Client: The target is a CGGC domain-containing protein from Desulfolutivibrio.

Target sequence: MAHIGILICGRYSSCAGGKCLRSMKERVGGFAQYPETEELTLVGYASCGGCPGGNVEYAPLEMIKNGVSVIHLATGMVVGYPPCPYIRQFKEYIESAFHIPVVVGTHPIPLKYQTTHASLPFWKDMGMADLAGRLFAEDRQTMALYD

Starting binder sequence: MSELLERLVRSQAKQYGFSPEEIEEILEFIREQAKKNGGELSLFTALRFVYHLKEYGIDSDKEELFNMQ

Structure prediction before any mutation:
């Protein structure tokens, strides 16, 4: 059983609950890595608190009380405009300070954003395509469900 | 300043394209600020400062950038 925590980007909180939870249920995007025999239970859902994300130091503490085993950083941190400049530091901080594995990504990259993000200079400069690898791996039909 | 925070600052600065010499300059400034603040800085404060240096340049007034929101 995996006890899932989700940290969302404060800039994209209005849609993140729907898309992140749907992707967990459907086991797509960042949730595709789990064996079908492993149950996924949501035990925490929190915001980074808005740029530069001060809640990242604190939100995992509450998730630990709920037995969190893995934290997903929501796709909005990857595909935001601009992408979150701190996402790699958030991952390393959580893994080092709390010893909790961190997966970058929840839902797949929305189909409508795939070409637009690929052409943006800051997307390339920040290496977001490399960071988002599995999130690009979904087929177009699946990605369109997250538009 | 903790070893973890120092490591995160190094990785962030490297990610942003700062040279090894610039990274040490950034770390020296952050260590001085941490001493003034009782020995530690929040992750929030450190990440914001390094990002401001990326946006405004390493030669900017570091004290101004450190206190900028």
């Amino acid at each position: 059983m995996a006890h899932i925590g989700i940290l969302i980007c404060g800039r994209y909180s209005s849609c993140a609950g729907g898309k992140c939870l749907r992707s967990m249920k459907e086991r797509v995007g960042g949730f595709a890595q789990y064996p079908e025999t492993e149950e996924l239970t949501l035990v925490g859902y929190a915001s980074c608190g808005g740029c530069p994300g001060g809640n990242v130091e604190y939100a995992p503490l509450e998730m630990i009380k709920n037995g969190v085993s893995v934290i997903h950083l929501a796709t909005g941190m990857v595909v935001g405009y601009p992408p979150c400049p701190y996402i790699r530091q958030f991952k390393e901080y959580i893994e080092s300070a709390f010893h909790i594995p961190v997966v970058v990504g929840t839902h797949p990259i929305p189909l409508k954003y795939q070409t637009t993000h690929a052409s943006l200079p800051f997307w390339k400069d920040m290496g977001m395509a490399d960071l988002a690898g599995r999130l690009f791996a979904e087929d177009r039909q699946t990605m369109a469900l997250y538009d | 300043m903790s070893e973890l925070l120092e490591r995160l600052v190094r990785s962030q600065a490297k990610q942003y394209g700062f040279s090894p010499e610039e990274i040490e300059e950034i770390l020296e400034f952050i260590r001085e600020q941490a001493k003034k603040n009782g020995g530690e800085l929040s992750l929030f404060t450190a990440l914001r400062f390094v990002y401001h240096l990326k946006e405004y340049g390493i030669d900017s007034d570091k004290e101004e950038l450190f206190n900028m929101q």

Consultant: Every structure and outcome here is a computed view of the interface, with nothing measured in a lab.

Client: In the binder's first helix, Leu8 rests against the target's Glu92 and Tyr93, and Ser11 hydrogen-bonds to its Gln89. What's the likely effect of Leu8 to Glu with Ser11 to Arg?

Consultant: Likely a large loss in binding, with no reliable placement on the target. Glu8 may be repelled by Glu92, and arginine may be too long for serine's spot. The starting binder remains the working design.

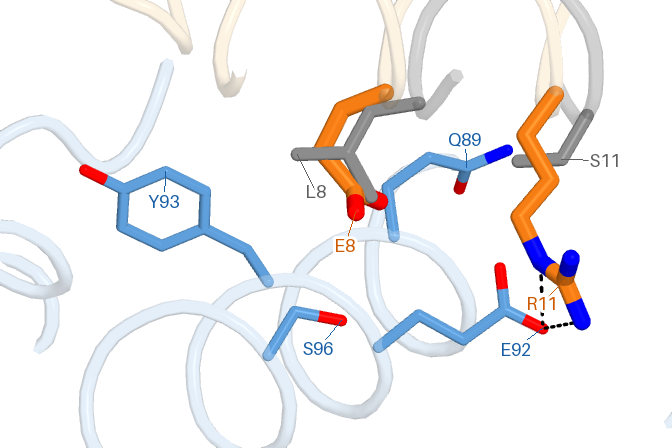
Leu8 to Glu and Ser11 to Arg near target Gln89, Glu92, Tyr93 and Ser96, with old side chains gray, new ones orange and target residues blue. Here and below, any dashes link polar atoms that lie close in one sampled model; the description keeps to bonds found in a majority of the models.

Client: Binder Leu4 lies against target Tyr93, Ser96 and Ala97, Gln12 meets Gln89, and Ser42, in a loop, grazes Glu57. Would Leu4 to Ala, Gln12 to Tyr and Ser42 to Leu strengthen binding?

Consultant: No, it is predicted to weaken sharply, and the pose becomes uncertain. Alanine would cover less of Tyr93, though any of the three could be responsible.

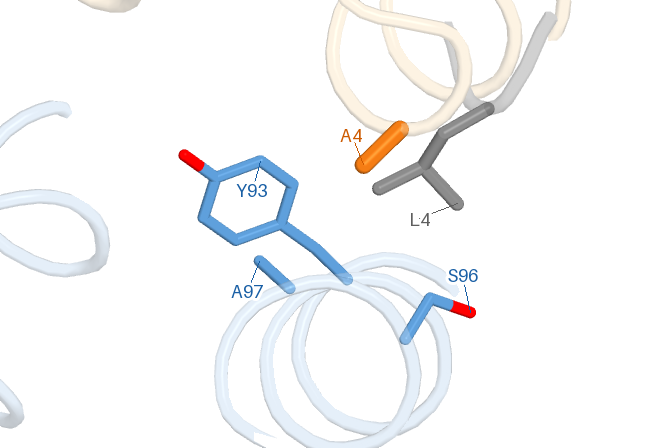
Leu4 to Ala beside target Tyr93, Ser96 and Ala97.

Client: Leu47, in the binder's third helix, contacts target Tyr86, Gln89 and Phe90. Leu47 to Met with Leu4 to Phe: keep or toss?

Consultant: Toss; predicted binding is far worse, with no dependable pose. Both substitutions stay hydrophobic, so shape may matter at one or both sites.

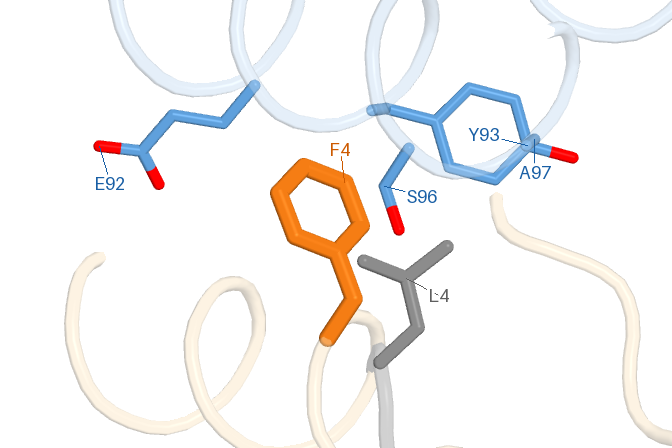
Leu4 to Phe beside target Glu92, Tyr93, Ser96 and Ala97.

Client: Binder Arg48 touches target Pro52. What happens with Arg48 to Tyr plus Leu4 to Lys?

Consultant: Binding probably deteriorates, and the binder's position is unclear. Lysine would bring a charge to the largely nonpolar patch Leu4 covers, but Tyr48 may contribute too.

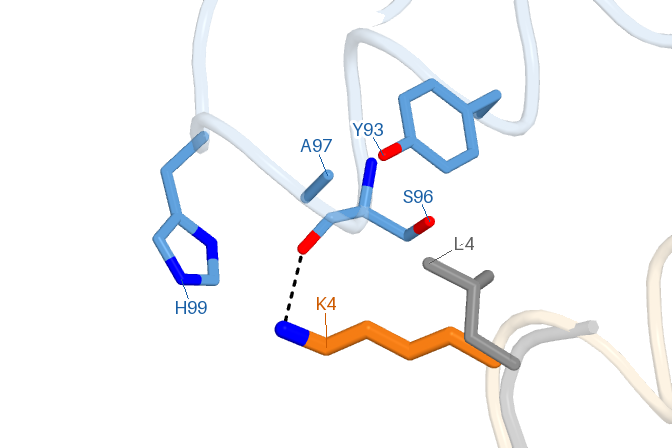
Leu4 to Lys near target Tyr93, Ser96, Ala97 and His99.

Client: Binder Tyr16 hydrogen-bonds to the backbone of target Pro85, while neighboring Gly17 has no lasting contact. Which binds more tightly, the working design or a variant with Tyr16 to Phe and Gly17 to Asp?

Consultant: The variant, by a wide predicted margin, so it becomes the working design. Phe16 nestles against target Pro85 and Met126, and Asp17 stays off the interface. Binder Gln12 now bonds to the Pro85 backbone and touches Tyr86, while binder Tyr51 trades Pro85 for Phe122. Dropping the hydroxyl may let the ring settle on nonpolar surface, though Asp17 could help indirectly.

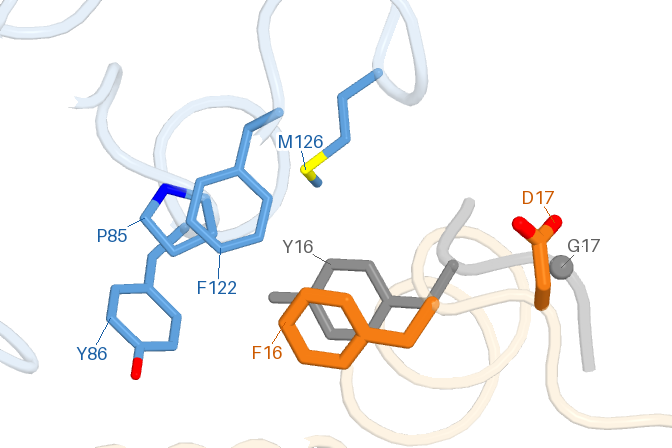
Tyr16 to Phe and Gly17 to Asp, with target Pro85, Tyr86, Phe122 and Met126.

Client: Lys54, in the binder's third helix, leans on target Phe122. Does Lys54 to Asp damage binding?

Consultant: It does; predicted binding suffers. Asp54 loses Phe122 and binder Gln12 loses its bond to Pro85, though binder Tyr51 regains contact with that proline. Lysine's long carbon chain probably offers the ring a surface that short, charged aspartate cannot.

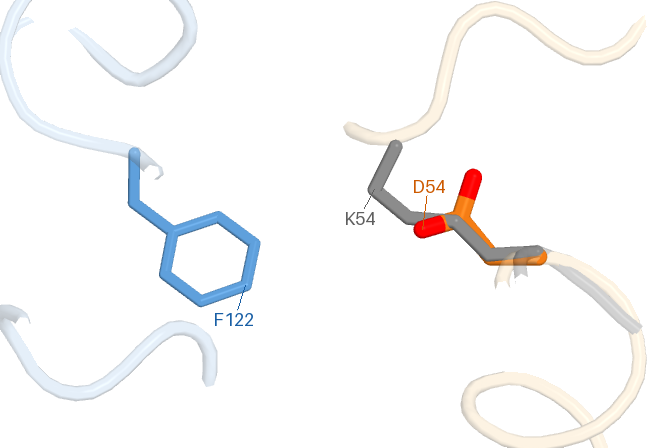
Lys54 to Asp near target Phe122.

Client: Binder Gln15 hydrogen-bonds to target Gln89 and touches Met126. What's the likely effect of Gln15 to Met, Leu4 to Tyr and Phe16 back to Tyr?

Consultant: Likely a large loss in binding, without a settled pose. Methionine cannot replace glutamine's hydrogen bond, and both tyrosines add hydroxyls at nonpolar contacts, so the cause is ambiguous.

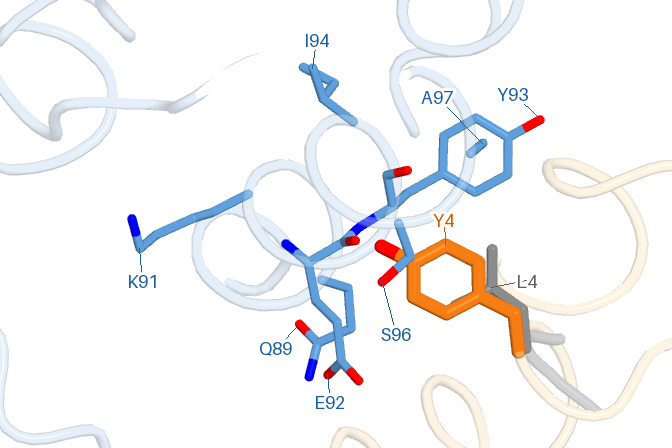
Leu4 to Tyr near target Glu92, Tyr93, Ser96 and Ala97, with the variant overlaid on the earlier design's pose.

Client: Binder Arg48 now only brushes target Pro52. Would Arg48 to Lys strengthen binding?

Consultant: No, predicted binding stays about the same, and the working design keeps arginine. Lysine brushes Pro52 too, and one long, positive side chain seems as good as the other for so light a contact.

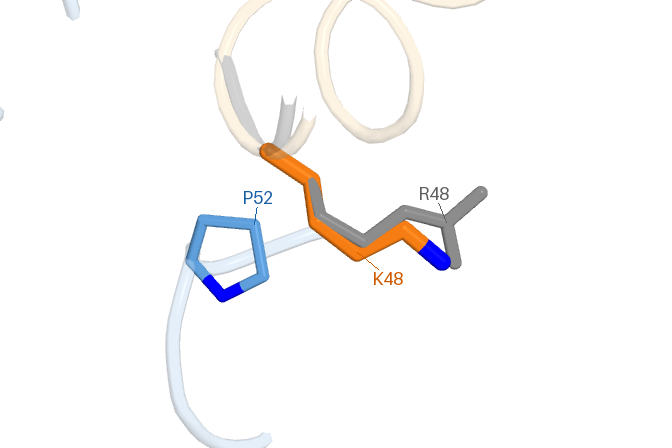
Arg48 to Lys beside target Pro52.

Client: Binder Leu43 lies against target Glu57 and Tyr93, its backbone hydrogen-bonded to Glu57. Leu43 to Lys, with Ser11 to Thr and Gln15 to Glu at the two hydrogen bonds to target Gln89: keep or toss?

Consultant: Toss; predicted binding falls steeply, and no pose is trustworthy. Lysine might seem a good partner for Glu57, but it replaces a nonpolar contact with Tyr93. The bonds to Gln89 may also be disturbed.

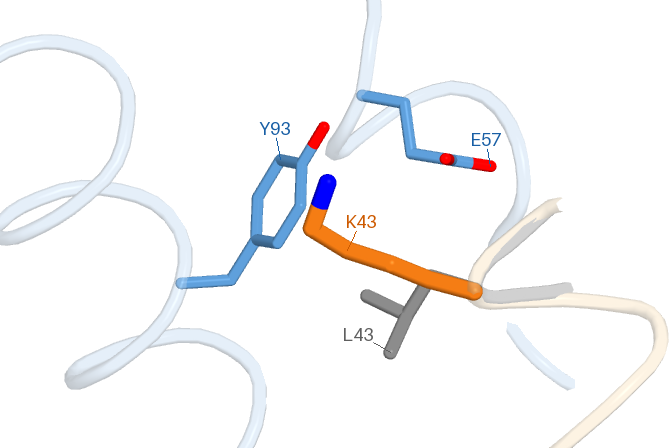
Leu43 to Lys near target Glu57 and Tyr93, with the variant overlaid on the earlier design's pose.

Client: Binder Leu4, Leu8 and Leu43 all touch target Tyr93. What happens with Leu4 to Ser, Leu8 to Phe and Leu43 to Lys?

Consultant: Binding probably deteriorates severely, with the placement uncertain. Making one leucine small and polar, one bulky and one charged plausibly dismantles the cluster around that ring.

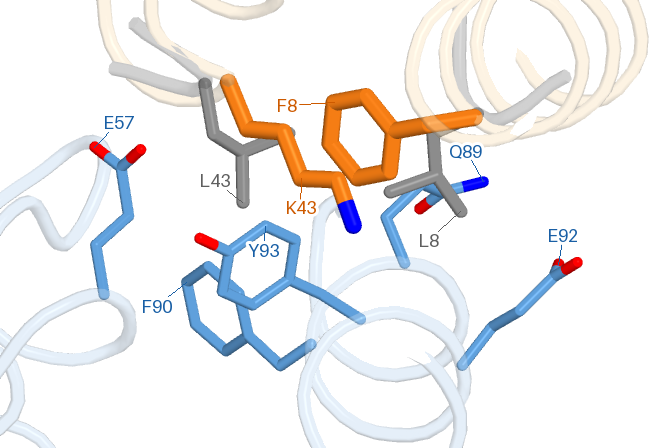
Leu8 to Phe and Leu43 to Lys near target Glu57, Gln89, Phe90, Glu92 and Tyr93, overlaid on the earlier design's pose.

Client: Binder Phe44 covers target Pro52 and Gly54. Which binds more tightly, the working design or a variant with Phe44 to Tyr, Leu4 to Arg and Arg48 to Leu?

Consultant: The working design, by far, in the predictions. The variant has no clear pose. A charge at position 4 is one suspect, but the other substitutions can't be excluded.

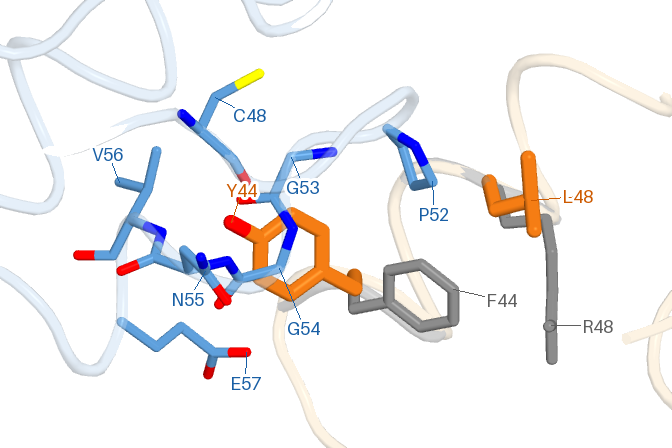
Phe44 to Tyr and Arg48 to Leu near target Pro52, Gly54 and Glu57, overlaid on the earlier design's pose.

Client: At those same binder sites by target Glu57 and Pro52, does Leu43 to Phe with Phe44 to Tyr damage binding?

Consultant: It does; predicted binding suffers greatly. Both keep their old contacts, and Phe43 adds target Gln89 and Phe90, while binder Gln12 loses its bond to Pro85. The contacts don't readily explain so large a drop, though the extra bulk may shift the binder.

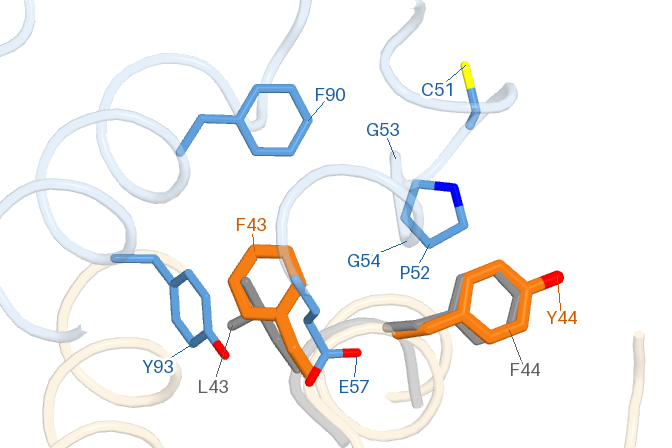
Leu43 to Phe and Phe44 to Tyr near target Pro52, Gly54, Glu57, Phe90 and Tyr93.

Client: Binder Gln15 and Leu47 both reach target Gln89. What's the likely effect of Gln15 to Leu with Leu47 to Ile?

Consultant: Likely a large loss in binding, with no convincing pose. Leu15 cannot make the side-chain hydrogen bond, and isoleucine, branching nearer the backbone, may fit differently against target Tyr86.

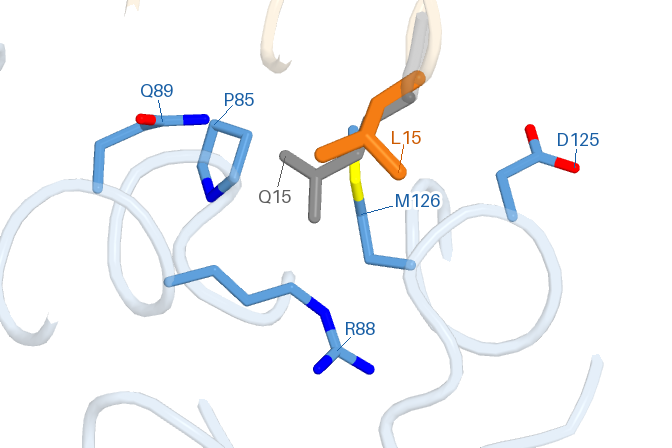
Gln15 to Leu near target Pro85, Arg88, Gln89, Asp125 and Met126.

Client: Binder Arg7 forms a salt bridge with target Glu92 and a hydrogen bond with Ser96. Would Arg7 to Glu, Leu4 to Asn and Phe16 to Val strengthen binding?

Consultant: No, it is expected to weaken drastically, leaving the pose in doubt. Glu7 would face a like charge, while the other substitutions strip nonpolar surface from both ends of the helix.

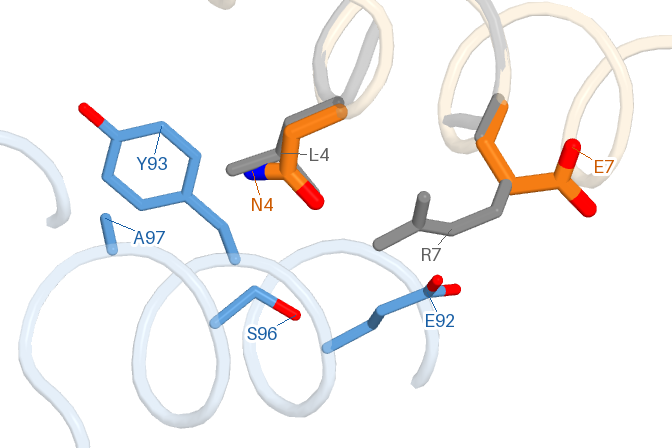
Leu4 to Asn and Arg7 to Glu near target Glu92, Tyr93, Ser96 and Ala97, overlaid on the earlier design's pose.

Client: Back to binder Lys54, against target Phe122. Lys54 to Met: keep or toss?

Consultant: Keep; predicted binding improves, and this becomes the working design. Met54 retains the Phe122 contact. It offers lysine's reach without the charge, which probably suits the ring and fits aspartate's poorer showing.

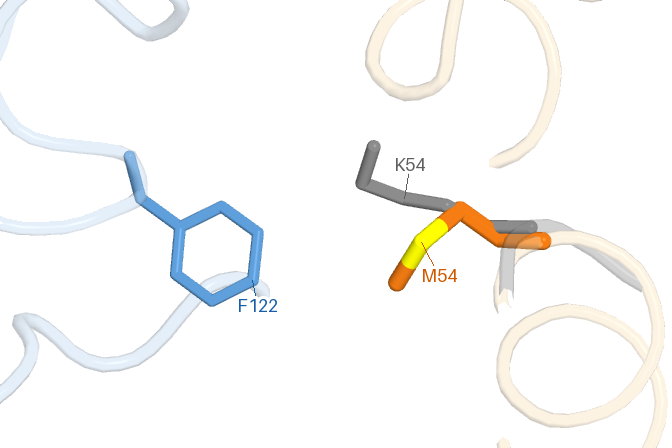
Lys54 to Met beside target Phe122.

Client: Next door, binder Glu55 has no persistent contact with the target. What happens with Glu55 to Met?

Consultant: Binding probably deteriorates. Met55 makes no lasting contact either, so the interface doesn't explain it. Glutamate may help the binder's own fold or charge balance.

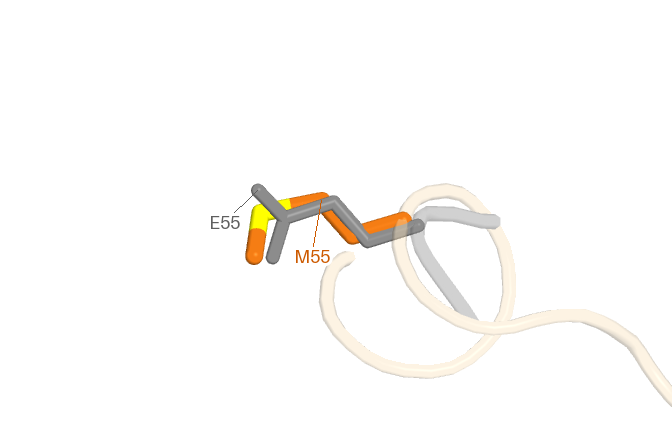
Glu55 to Met, with no target residue close enough to draw.

Client: Binder Leu47 sits against target Tyr86 and Gln89. Which binds more tightly, the working design or the Leu47 to Arg variant?

Consultant: The working design, by a large predicted margin. The variant finds no reliable pose, probably because a long, charged side chain is hard to bury beside Tyr86.

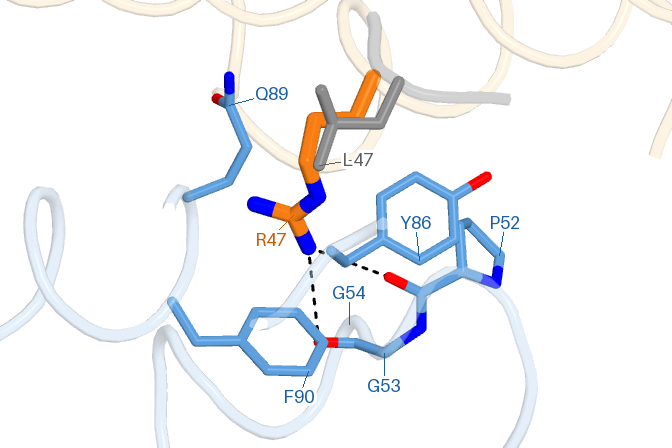
Leu47 to Arg near target Pro52, Gly54, Tyr86, Gln89 and Phe90.

Client: At the same site, does Leu47 to Phe damage binding?

Consultant: It does; predicted binding suffers, though less than with arginine. Phe47 keeps target Tyr86 and Gln89 and adds Pro52. Binder Gln15 gains a bond to the Pro85 backbone, but binder Tyr51 loses Tyr86. The larger ring may crowd its neighbor, suggesting leucine's size matters as well as its greasiness.

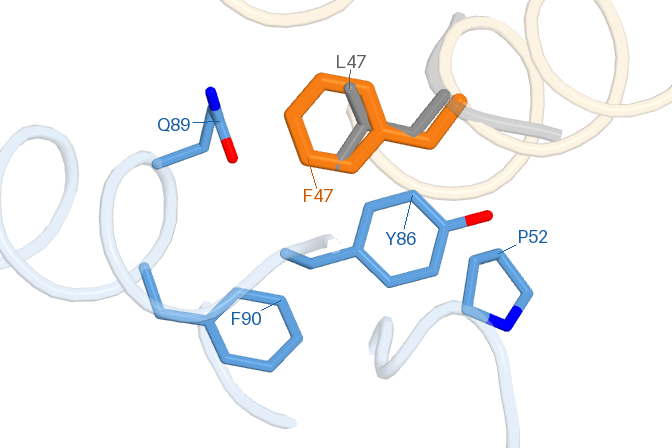
Leu47 to Phe near target Pro52, Tyr86, Gln89 and Phe90.

Client: Binder Gln12 bonds to the target's Pro85 backbone and touches Tyr86 and Gln89. Binder Phe44 covers Pro52 and Gly54, its backbone bonded to Glu57, and Arg48 meets Pro52. What's the likely effect of Gln12 to Leu, Phe44 to Ala and Arg48 to Lys?

Consultant: Likely a gain in binding, so all three enter the working design. Leu12 gives up the hydrogen bond but stays against Tyr86 and Gln89. Ala44 keeps only the backbone bond, and Lys48 still meets Pro52. Since Arg48 to Lys alone changed little, the gain may come from a greasier position 12, a smaller position 44, or both.

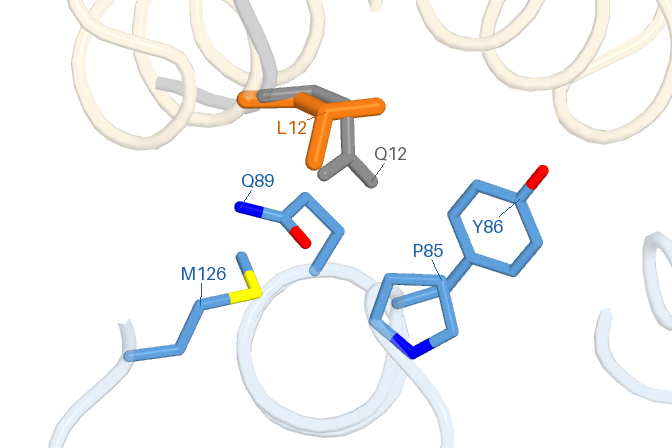
Gln12 to Leu near target Pro85, Tyr86, Gln89 and Met126.

Client: Which design is best overall?

Consultant: That last variant, which has a confidently modelled interface and is predicted to bind far better than the start. It carries Gln12 to Leu, Tyr16 to Phe, Gly17 to Asp, Phe44 to Ala, Arg48 to Lys and Lys54 to Met.

Final binder sequence: MSELLERLVRSLAKQFDFSPEEIEEILEFIREQAKKNGGELSLATALKFVYHLMEYGIDSDKEELFNMQ

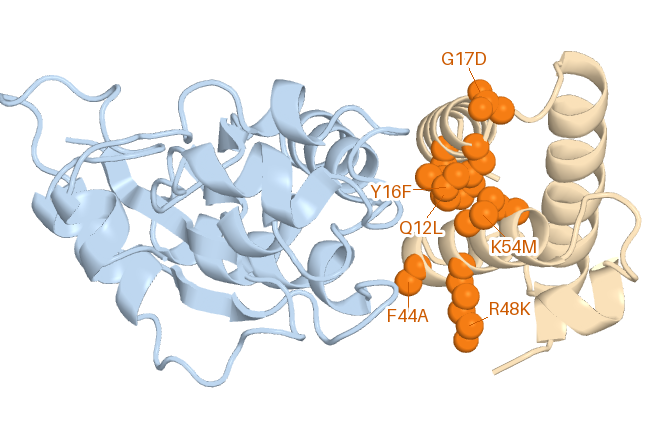
The final complex, with the target pale blue, the binder pale orange and side chains that differ from the start as orange spheres.

Client: So what does this target want from a binder?

Consultant: The predictions favor nonpolar side chains of the right size on the first and third helices. Binder Leu4, Leu8 and Leu43 surround target Tyr93, while Leu12 and Leu47 meet Tyr86 and Gln89. Binder Phe16, Tyr51 and Met54 gather at target Phe122, with Phe16 also covering Pro85 and Met126. Single substitutions give the firmest evidence, favoring leucine at 47 and a long, uncharged side chain at 54.

They also favor keeping the polar links: binder Arg7 to target Glu92 and Ser96, Ser11 and Gln15 to Gln89, and the backbone at 43 and 44 to Glu57. Position 44 can be small, and 48 accepts lysine or arginine.

Avoid arginine or phenylalanine at 47, aspartate at 54 and methionine at 55. Be wary of replacing Leu4, Leu8 or Leu43: every such variant fares worse, although each includes other substitutions. Added bulk is no safe route either, since extra contacts can accompany weaker predicted binding.